Scientist: A serine sits between an aspartate and a phenylalanine at the start of a helix in our target, a bacterial carrier domain-containing protein. The binder is a nanobody modelled over that spot.

The target sequence is: MVRMEQIKEQLVFFLQNEIFDSSIRIDPDTDLFETGFDSFSLVKLLVFIEKKYNLRIPEEKLTEDTLRDVNRISELIYAFQKD

The starting nanobody is: QVQLVESGGGLVQPGGSLRLSCAASGITSRYQSKGWYRQAPGKQRELVARSLGGHLLSYADSVKGRFTISRDNDKSTVYLQMNSLKPEDTAVYYCNIVSLELEEGPVVESWGQGTQVTVSS

Predicted structure:
Amino acid sequence: MVRMEQIKEQLVFFLQNEIFDSSIRIDPDTDLFETGFDSFSLVKLLVFIEKKYNLRIPEEKLTEDTLRDVNRISELIYAFQKD
Amino acid sequence: QVQLVESGGGLVQPGGSLRLSCAASGITSRYQSKGWYRQAPGKQRELVARSLGGHLLSYADSVKGRFTISRDNDKSTVYLQMNSLKPEDTAVYYCNIVSLELEEGPVVESWGQGTQVTVSS
């Protein structure tokens, strides 16, 4: 089971290195939808999560609130790991 | 390959309604962003409405409260219900889908050929 802090670090690393260029800093509190997070980035992120954590997020859990920032995404991932 | 077929465009008077449809085939991935963009003459293409998974919805400010994106139960068709149409809504409307091409393939973007919507008295 991956700890919450590790999940946050892994997501920040992915976003910073695979999605955003070095001119945009990503912290766990950064509102992703305010950064101009496009459909490509969003789909890439969801695929990364599924592969990295071997889980599938139900469509009804994919909302602006649940995907707003790394903190929210990490909570979602952690909850599915416990189940 | 991915095939997108748009329909529902036409000529309508201000205040009228149209429903655009986009039938998609050849897409098998589980995470898909489906949407509508529009381009008026002399302007850049702009996002109108977008849906990922049916619950993550985005709308342009200019269409909020008037336009609604939705999909059918088998998720192969995405709709744009356009109410209270204005002359400013006149544009070519394009269906757009972002998804995985294959199970482990790249994320790809697909576009329809466009359907004309004209709002004029």

What surrounds the serine?

Colleague: Target Ser39 leads into a hydrophobic helical face bearing Phe40, Leu42, Val43, Leu46 and Val47, with acidic Glu50, Glu59 and Glu60 further along. Numbering is sequential along each chain and follows no antibody scheme. All the structures and binding effects we discuss are predictions, and none is a measurement.

Scientist: Binder Gly53, in CDR2, only grazes target Glu59. What does G53S do to predicted affinity?

Colleague: Nothing meaningful, so the starting design remains the running best. Ser53 rests against target Glu59 and Leu62 and hydrogen-bonds to the Leu62 backbone. However, binder Arg71 and Lys75 lose their salt bridges to Glu59, which may cancel the gain.

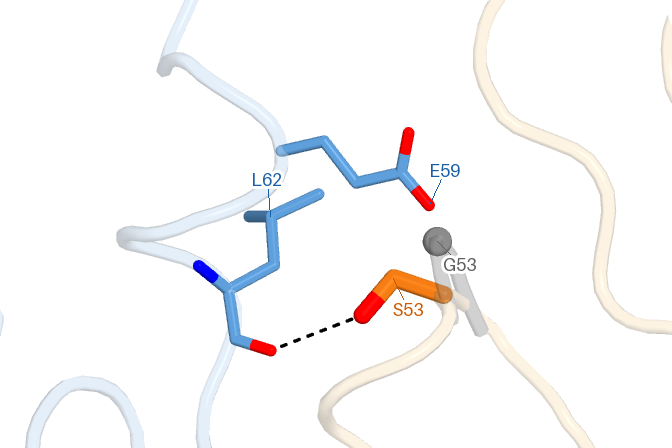
G53S beside target Glu59 and Leu62, with the old side chain gray, the new one orange and target residues blue. The close-ups each come from a single predicted structure, whose polar contacts are dashed; the description keeps to bonds found in a majority of the models.

Scientist: Binder Ser33, in CDR1, hydrogen-bonds to target Ser39. Does S33V favour or disfavour binding?

Colleague: It is predicted to favour binding, and becomes the running best. Val33 trades the hydrogen bond for packing against target Ser39 and Leu42, while binder Arg50 gains a hydrogen bond to the target's Phe37 backbone. A small nonpolar group probably suits this hydrophobic face better than a hydroxyl.

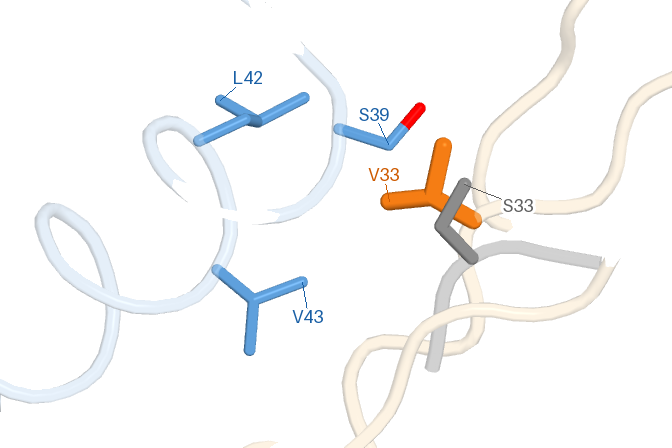
S33V with target Ser39, Leu42 and Val43.

Scientist: Binder Leu56, in CDR2, now just brushes target Glu64. How does L56N compare with the running best?

Colleague: It probably matches it in the predictions, so leucine stays. Asn56 also barely reaches Glu64, and with so little contact there may be little to gain or lose in this design.

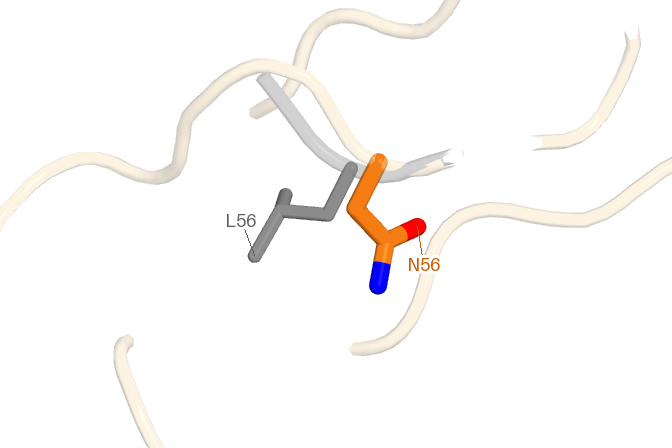
L56N, with no target residue close enough to be drawn.

Scientist: Binder Leu52, also in CDR2, lies against target Leu62. What consequence does L52W have?

Colleague: Predicted binding becomes stronger, and the change is carried forward with S33V. Trp52 reaches target Leu46 as well as Leu62, and several neighbouring contacts rearrange. The broad indole ring plausibly covers more hydrophobic surface than leucine can.

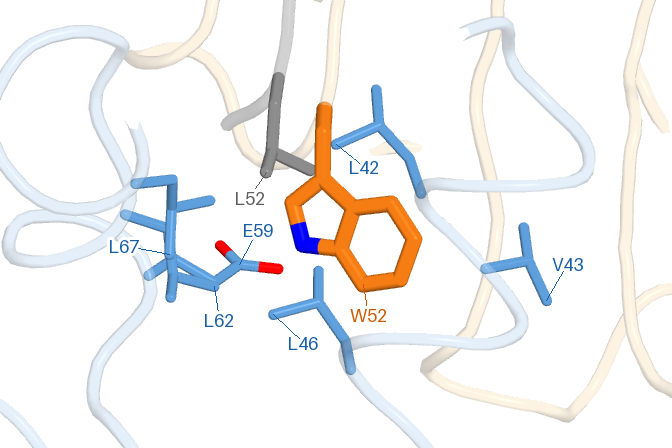
L52W among target Leu42, Val43, Leu46, Glu59, Leu62 and Leu67.

Scientist: Binder Gly54, in CDR2, has no lasting contact, and Leu100, in CDR3, touches target Val47. How does the G54S/L100Y variant bind?

Colleague: Far more weakly than the running best, by prediction, so it is dropped. Ser54 skims target Glu59, and Tyr100 still touches Val47. Binder Trp52 shifts from target Leu46 and Leu62 to Phe33, Phe37 and Asp38. Tyrosine may be too bulky, but this variant cannot separate the two changes.

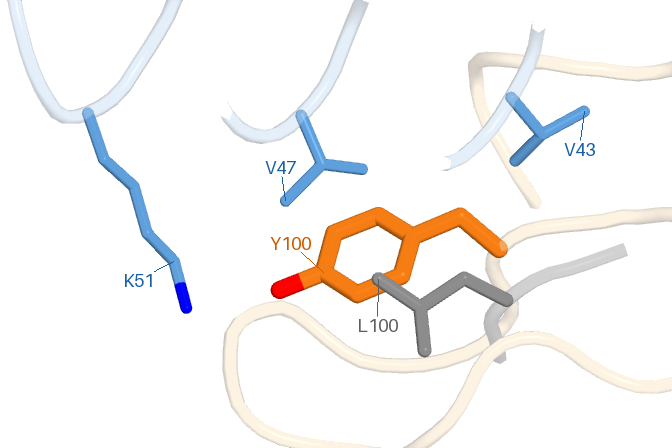
L100Y with target Val43, Val47 and Lys51.

Scientist: Binder Gly53 still grazes target Glu59, and Gly54 has no steady partner. Does G53S/G54S make this a weaker binder?

Colleague: No, a stronger one in the predictions, and it becomes the running best. Ser53 packs against target Glu59 and Leu62 and hydrogen-bonds to the Leu62 backbone. Ser54 hydrogen-bonds to Glu59 through both backbone and side chain. Binder Trp52 again moves toward target Phe33, Phe37 and Asp38, so that shift alone explains neither outcome. The serines may cooperate, although G53S was only assessed alone before Val33 and Trp52 were present.

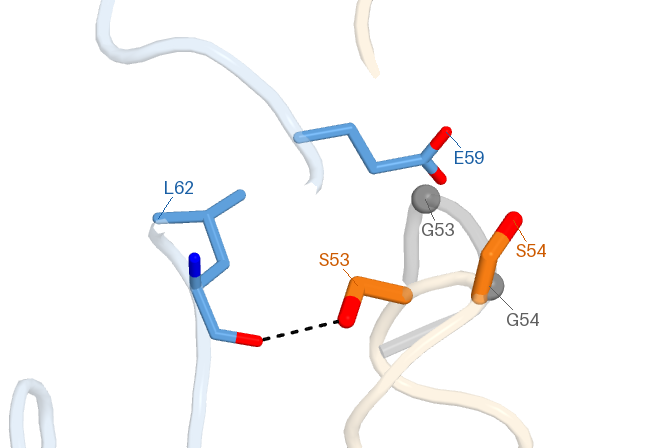
G53S/G54S beside target Glu59 and Leu62.

Scientist: Binder His55, in CDR2, leans on target Glu60. What does H55A do to affinity?

Colleague: Computed affinity holds steady, and histidine stays. Ala55 still touches Glu60, suggesting that the ring adds little. A hydrogen bond from binder framework residue Asn73 to target Glu59 disappears without evident cost.

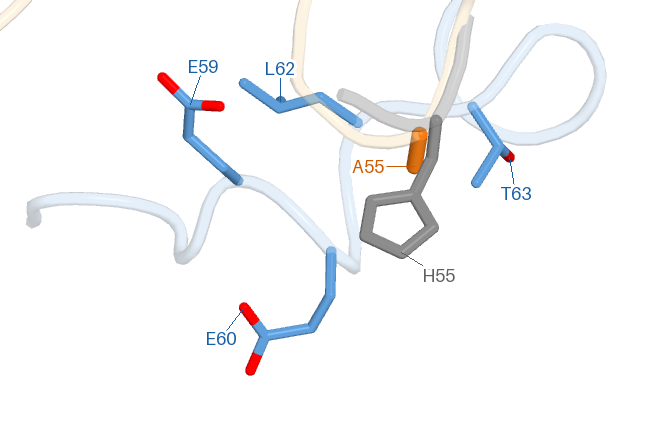
H55A with target Glu59, Glu60, Leu62 and Thr63.

Scientist: Binder Tyr31, in CDR1, covers target Leu46 and Val47 and hydrogen-bonds to Glu50. Is Y31R favourable or unfavourable?

Colleague: It is predicted to disfavour binding, so tyrosine stays. Arg31 keeps the Leu46 contact, forms salt bridges with target Glu50 and Glu59, and hydrogen-bonds to the Ile57 backbone. But it leaves Val47, and binder Ser53, Arg71 and Asn73 lose contacts with Glu59. The new charge may simply displace existing partners while giving up aromatic packing.

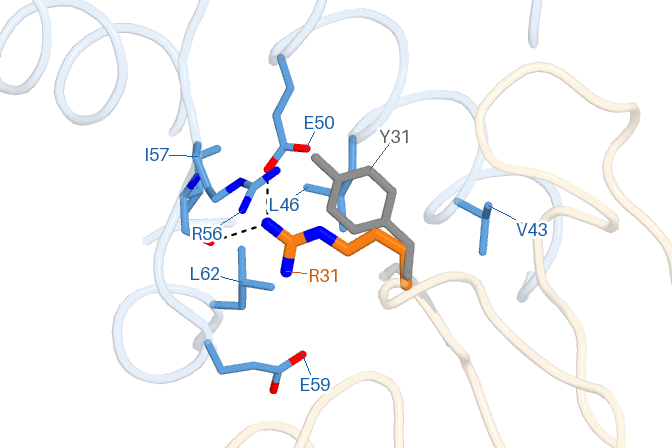
Y31R near target Leu46, Glu50, Ile57 and Glu59.

Scientist: Binder Trp52 contacts target Phe33, Phe37, Asp38 and Leu42, while binder Leu56 now meets target Phe33, Thr63 and Glu64. How does W52V/L56E compare with the running best?

Colleague: It is expected to underperform by a wide margin and is not kept. Val52 hardly reaches target Leu42 and Leu62, and Glu56 finds no stable contact. Lost hydrophobic coverage is a likely cause, and a negative charge near target Glu64 may add to it, but their shares are unknown.

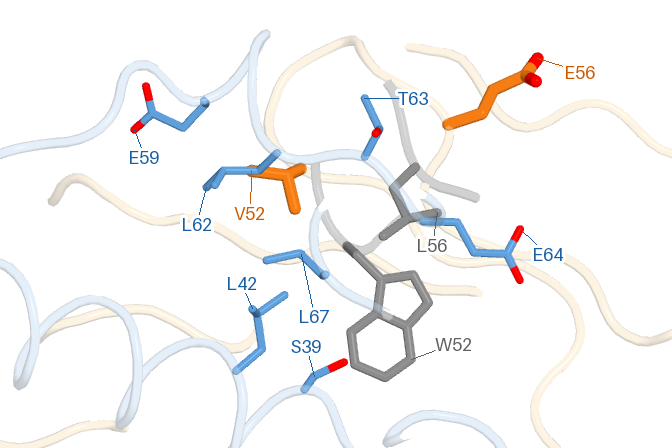
W52V/L56E near target Leu42, Leu62, Thr63 and Glu64.

Scientist: Binder Gln32, in CDR1, has no consistent contact, and His55 touches target Glu60. What follows from Q32S/H55A?

Colleague: Modelled binding is essentially unchanged, and neither change is adopted. Ser32 only brushes target Val43, and Ala55 keeps the Glu60 contact. Neither original side chain seems to contribute much.

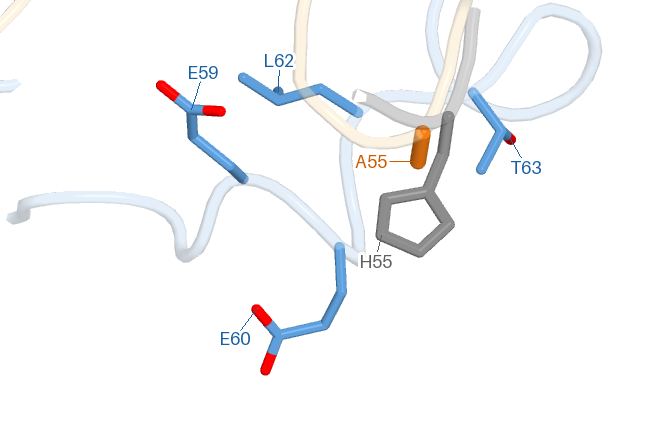
The H55A change of Q32S/H55A, with target Glu59, Glu60, Leu62 and Thr63.

Scientist: Binder Val98, in CDR3, sits against target Ser39 and Phe40. How does the V98I variant bind?

Colleague: More weakly than the running best, the predictions say, so valine stays. Ile98 touches the same residues, so the contacts do not explain the loss. There may be too little room for an extra carbon.

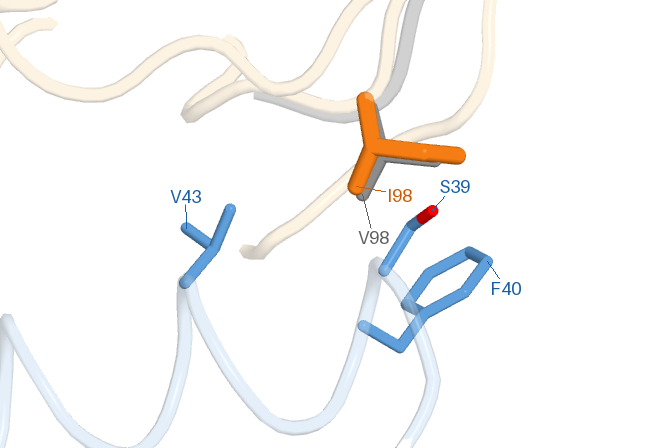
V98I with target Ser39, Phe40 and Val43.

Scientist: Binder His55 touches target Glu60, and binder Leu100 now spans target Val43 and Val47. Does H55A/L100Y weaken binding?

Colleague: Yes, it is computed to be weaker and is set aside. Ala55 retains Glu60, while Tyr100 keeps Val47 but loses Val43. Since H55A alone is neutral on this same design, L100Y is the likely cause. Leucine probably fits the two valines better than a flat ring with a polar tip.

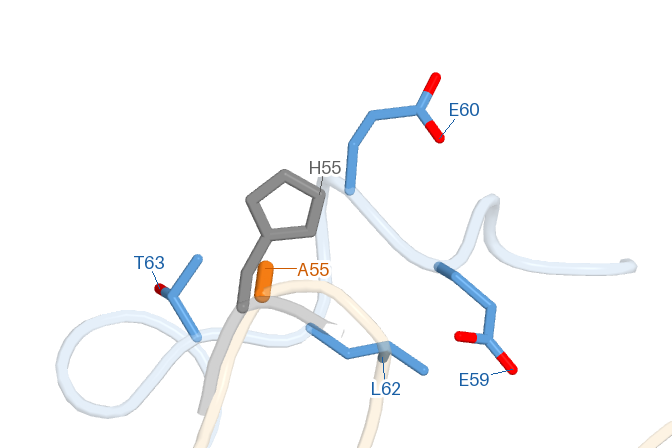
The H55A change of H55A/L100Y, with target Glu59, Glu60, Leu62 and Thr63.

Scientist: Binder Trp52 lies across target Phe33, Phe37, Asp38 and Leu42. What does the reversion W52L do to affinity?

Colleague: It lowers predicted affinity sharply, so tryptophan stays. Leu52 contacts target Leu46 and Leu62 instead. Binder Val33 loses target Leu42, and binder Arg50 loses its hydrogen bond to target Ser39. The large ring appears both to cover the aromatic patch and to help seat its neighbours.

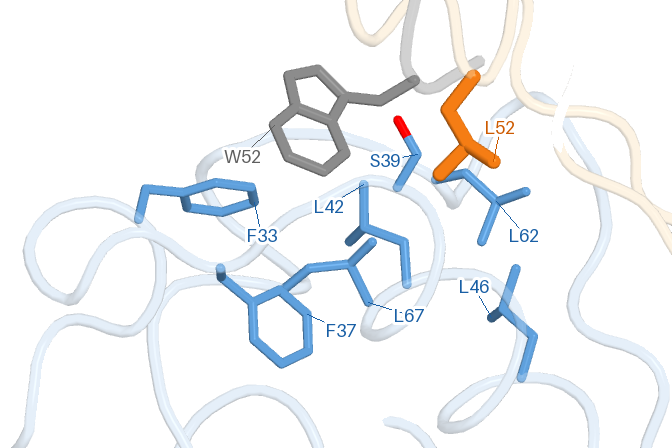
W52L among target Phe33, Phe37, Leu42, Leu46 and Leu62.

Scientist: Binder Arg30, in CDR1, forms a salt bridge with target Glu50 but lies against the similarly charged target Arg56. Binder His55 touches target Glu60. Does R30P/H55A favour or disfavour binding?

Colleague: It does neither in the predictions, and the running best stands. Pro30 rests on target Arg56, and Ala55 on Glu60. Removing arginine takes away an attraction and a repulsion together, which may roughly balance.

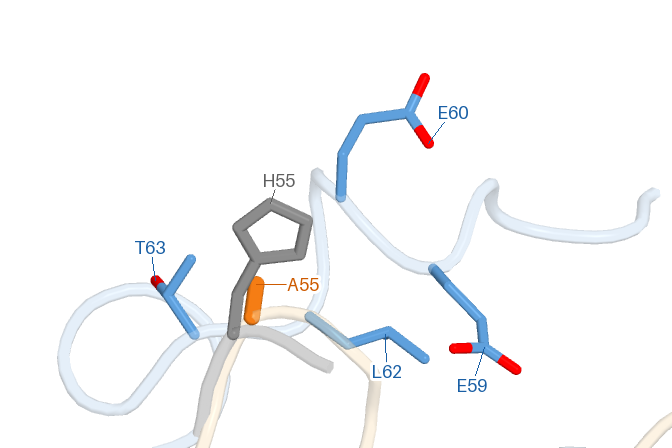
The H55A change of R30P/H55A, with target Glu59, Glu60, Leu62 and Thr63.

Scientist: Binder Val33 nestles against target Ser39 and Leu42. How does V33L fare against the running best?

Colleague: It is predicted to fall far short, so valine stays. Leu33 keeps both contacts and adds target Val43, but binder Leu100 loses Val43, and binder Ser54 and Asn73 lose hydrogen bonds to target Glu59. The longer side chain probably pushes the surrounding interface out of place.

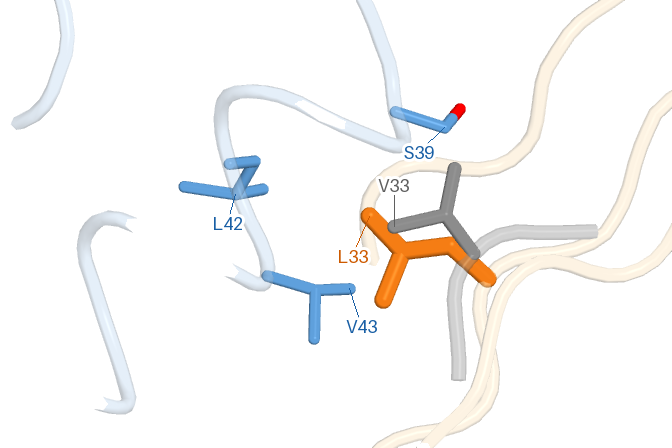
V33L with target Ser39, Leu42 and Val43.

Scientist: Binder Ser54 hydrogen-bonds to target Glu59 through backbone and side chain. What consequence does S54E have?

Colleague: None of note for predicted binding, and serine stays. Glu54 keeps the backbone bond, loses the side-chain bond and puts a negative charge beside Glu59. That tolerance suggests the backbone matters more here than the hydroxyl.

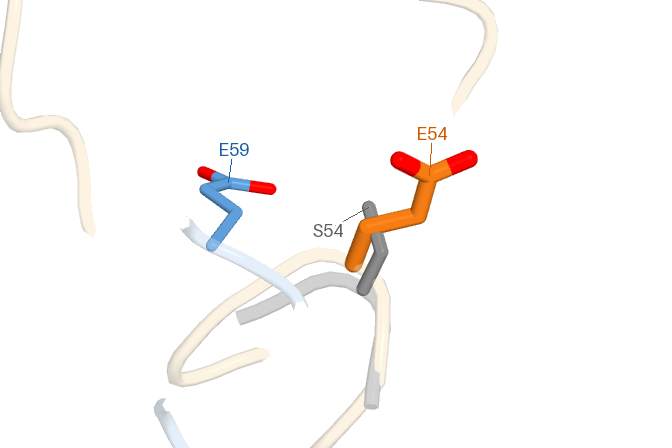
S54E beside target Glu59.

Scientist: Binder His55 rests on target Glu60. How does the H55Y variant bind?

Colleague: About as well as the running best, as modelled, so it is not adopted. Tyr55 touches target Glu59 as well as Glu60. With alanine, histidine and tyrosine all comparable, this side chain seems to matter little.

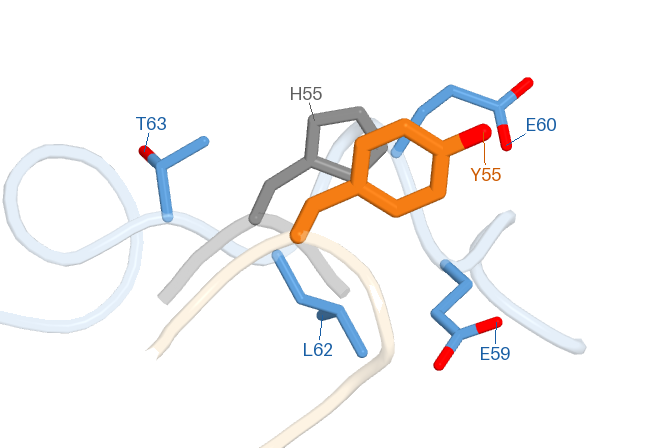
H55Y with target Glu59, Glu60, Leu62 and Thr63.

Scientist: Binder Val33 contacts target Ser39 and Leu42. Does V33H make this a weaker binder?

Colleague: Yes, far weaker by prediction, and it is discarded. The complex cannot be modelled reliably, so there are no new contacts to interpret. A larger, polar ring plausibly fits poorly where even leucine seems too big.

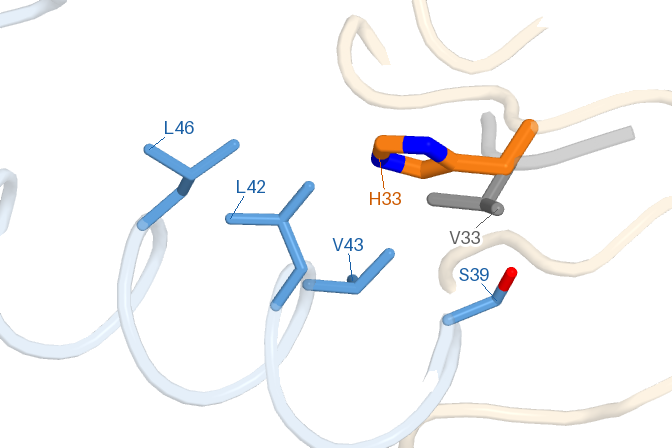
V33H with target Ser39, Leu42, Val43 and Leu46.

Scientist: Which design comes out best overall?

Colleague: The one carrying S33V/L52W/G53S/G54S. It is predicted to bind far better than the starting design, and its interface is modelled with confidence.

Its sequence is: QVQLVESGGGLVQPGGSLRLSCAASGITSRYQVKGWYRQAPGKQRELVARSWSSHLLSYADSVKGRFTISRDNDKSTVYLQMNSLKPEDTAVYYCNIVSLELEEGPVVESWGQGTQVTVSS

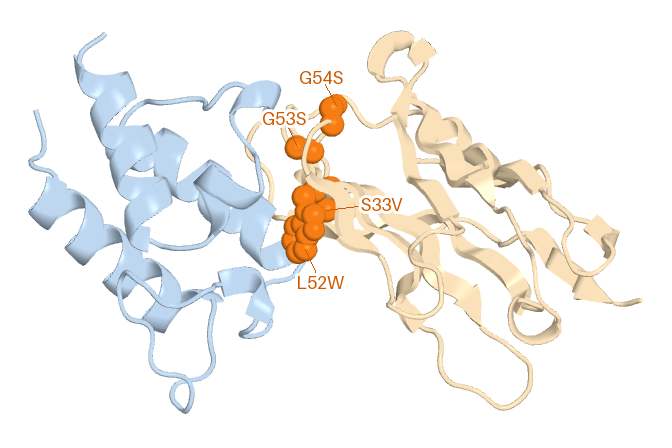
The whole final complex, with the target pale blue, the binder pale orange and the side chains that differ from the start as orange spheres.

Scientist: So what does this target want from a binder?

Colleague: The predictions favour hydrophobic side chains sized to each spot. Binder position 52 does best with a large aromatic, tryptophan, over target Phe33, Phe37 and Leu42. Binder positions 33 and 98 prefer compact valines around target Ser39. Along that helix, binder Leu100 suits target Val43 and Val47, and binder Tyr31 combines packing with a hydrogen bond to target Glu50.

At the acidic edge, the predictions favour serines together at binder positions 53 and 54, hydrogen-bonding to the target's Leu62 backbone and Glu59, though 54 also accepts glutamate. Binder positions 30, 32 and 55 tolerate the changes tried.

In the binder, they argue against shrinking 52, enlarging 33 or 98 beyond valine, and placing tyrosine at 100 or arginine at 31. An added contact or salt bridge can accompany weaker predicted binding, so weigh each against what the rest of the interface gives up.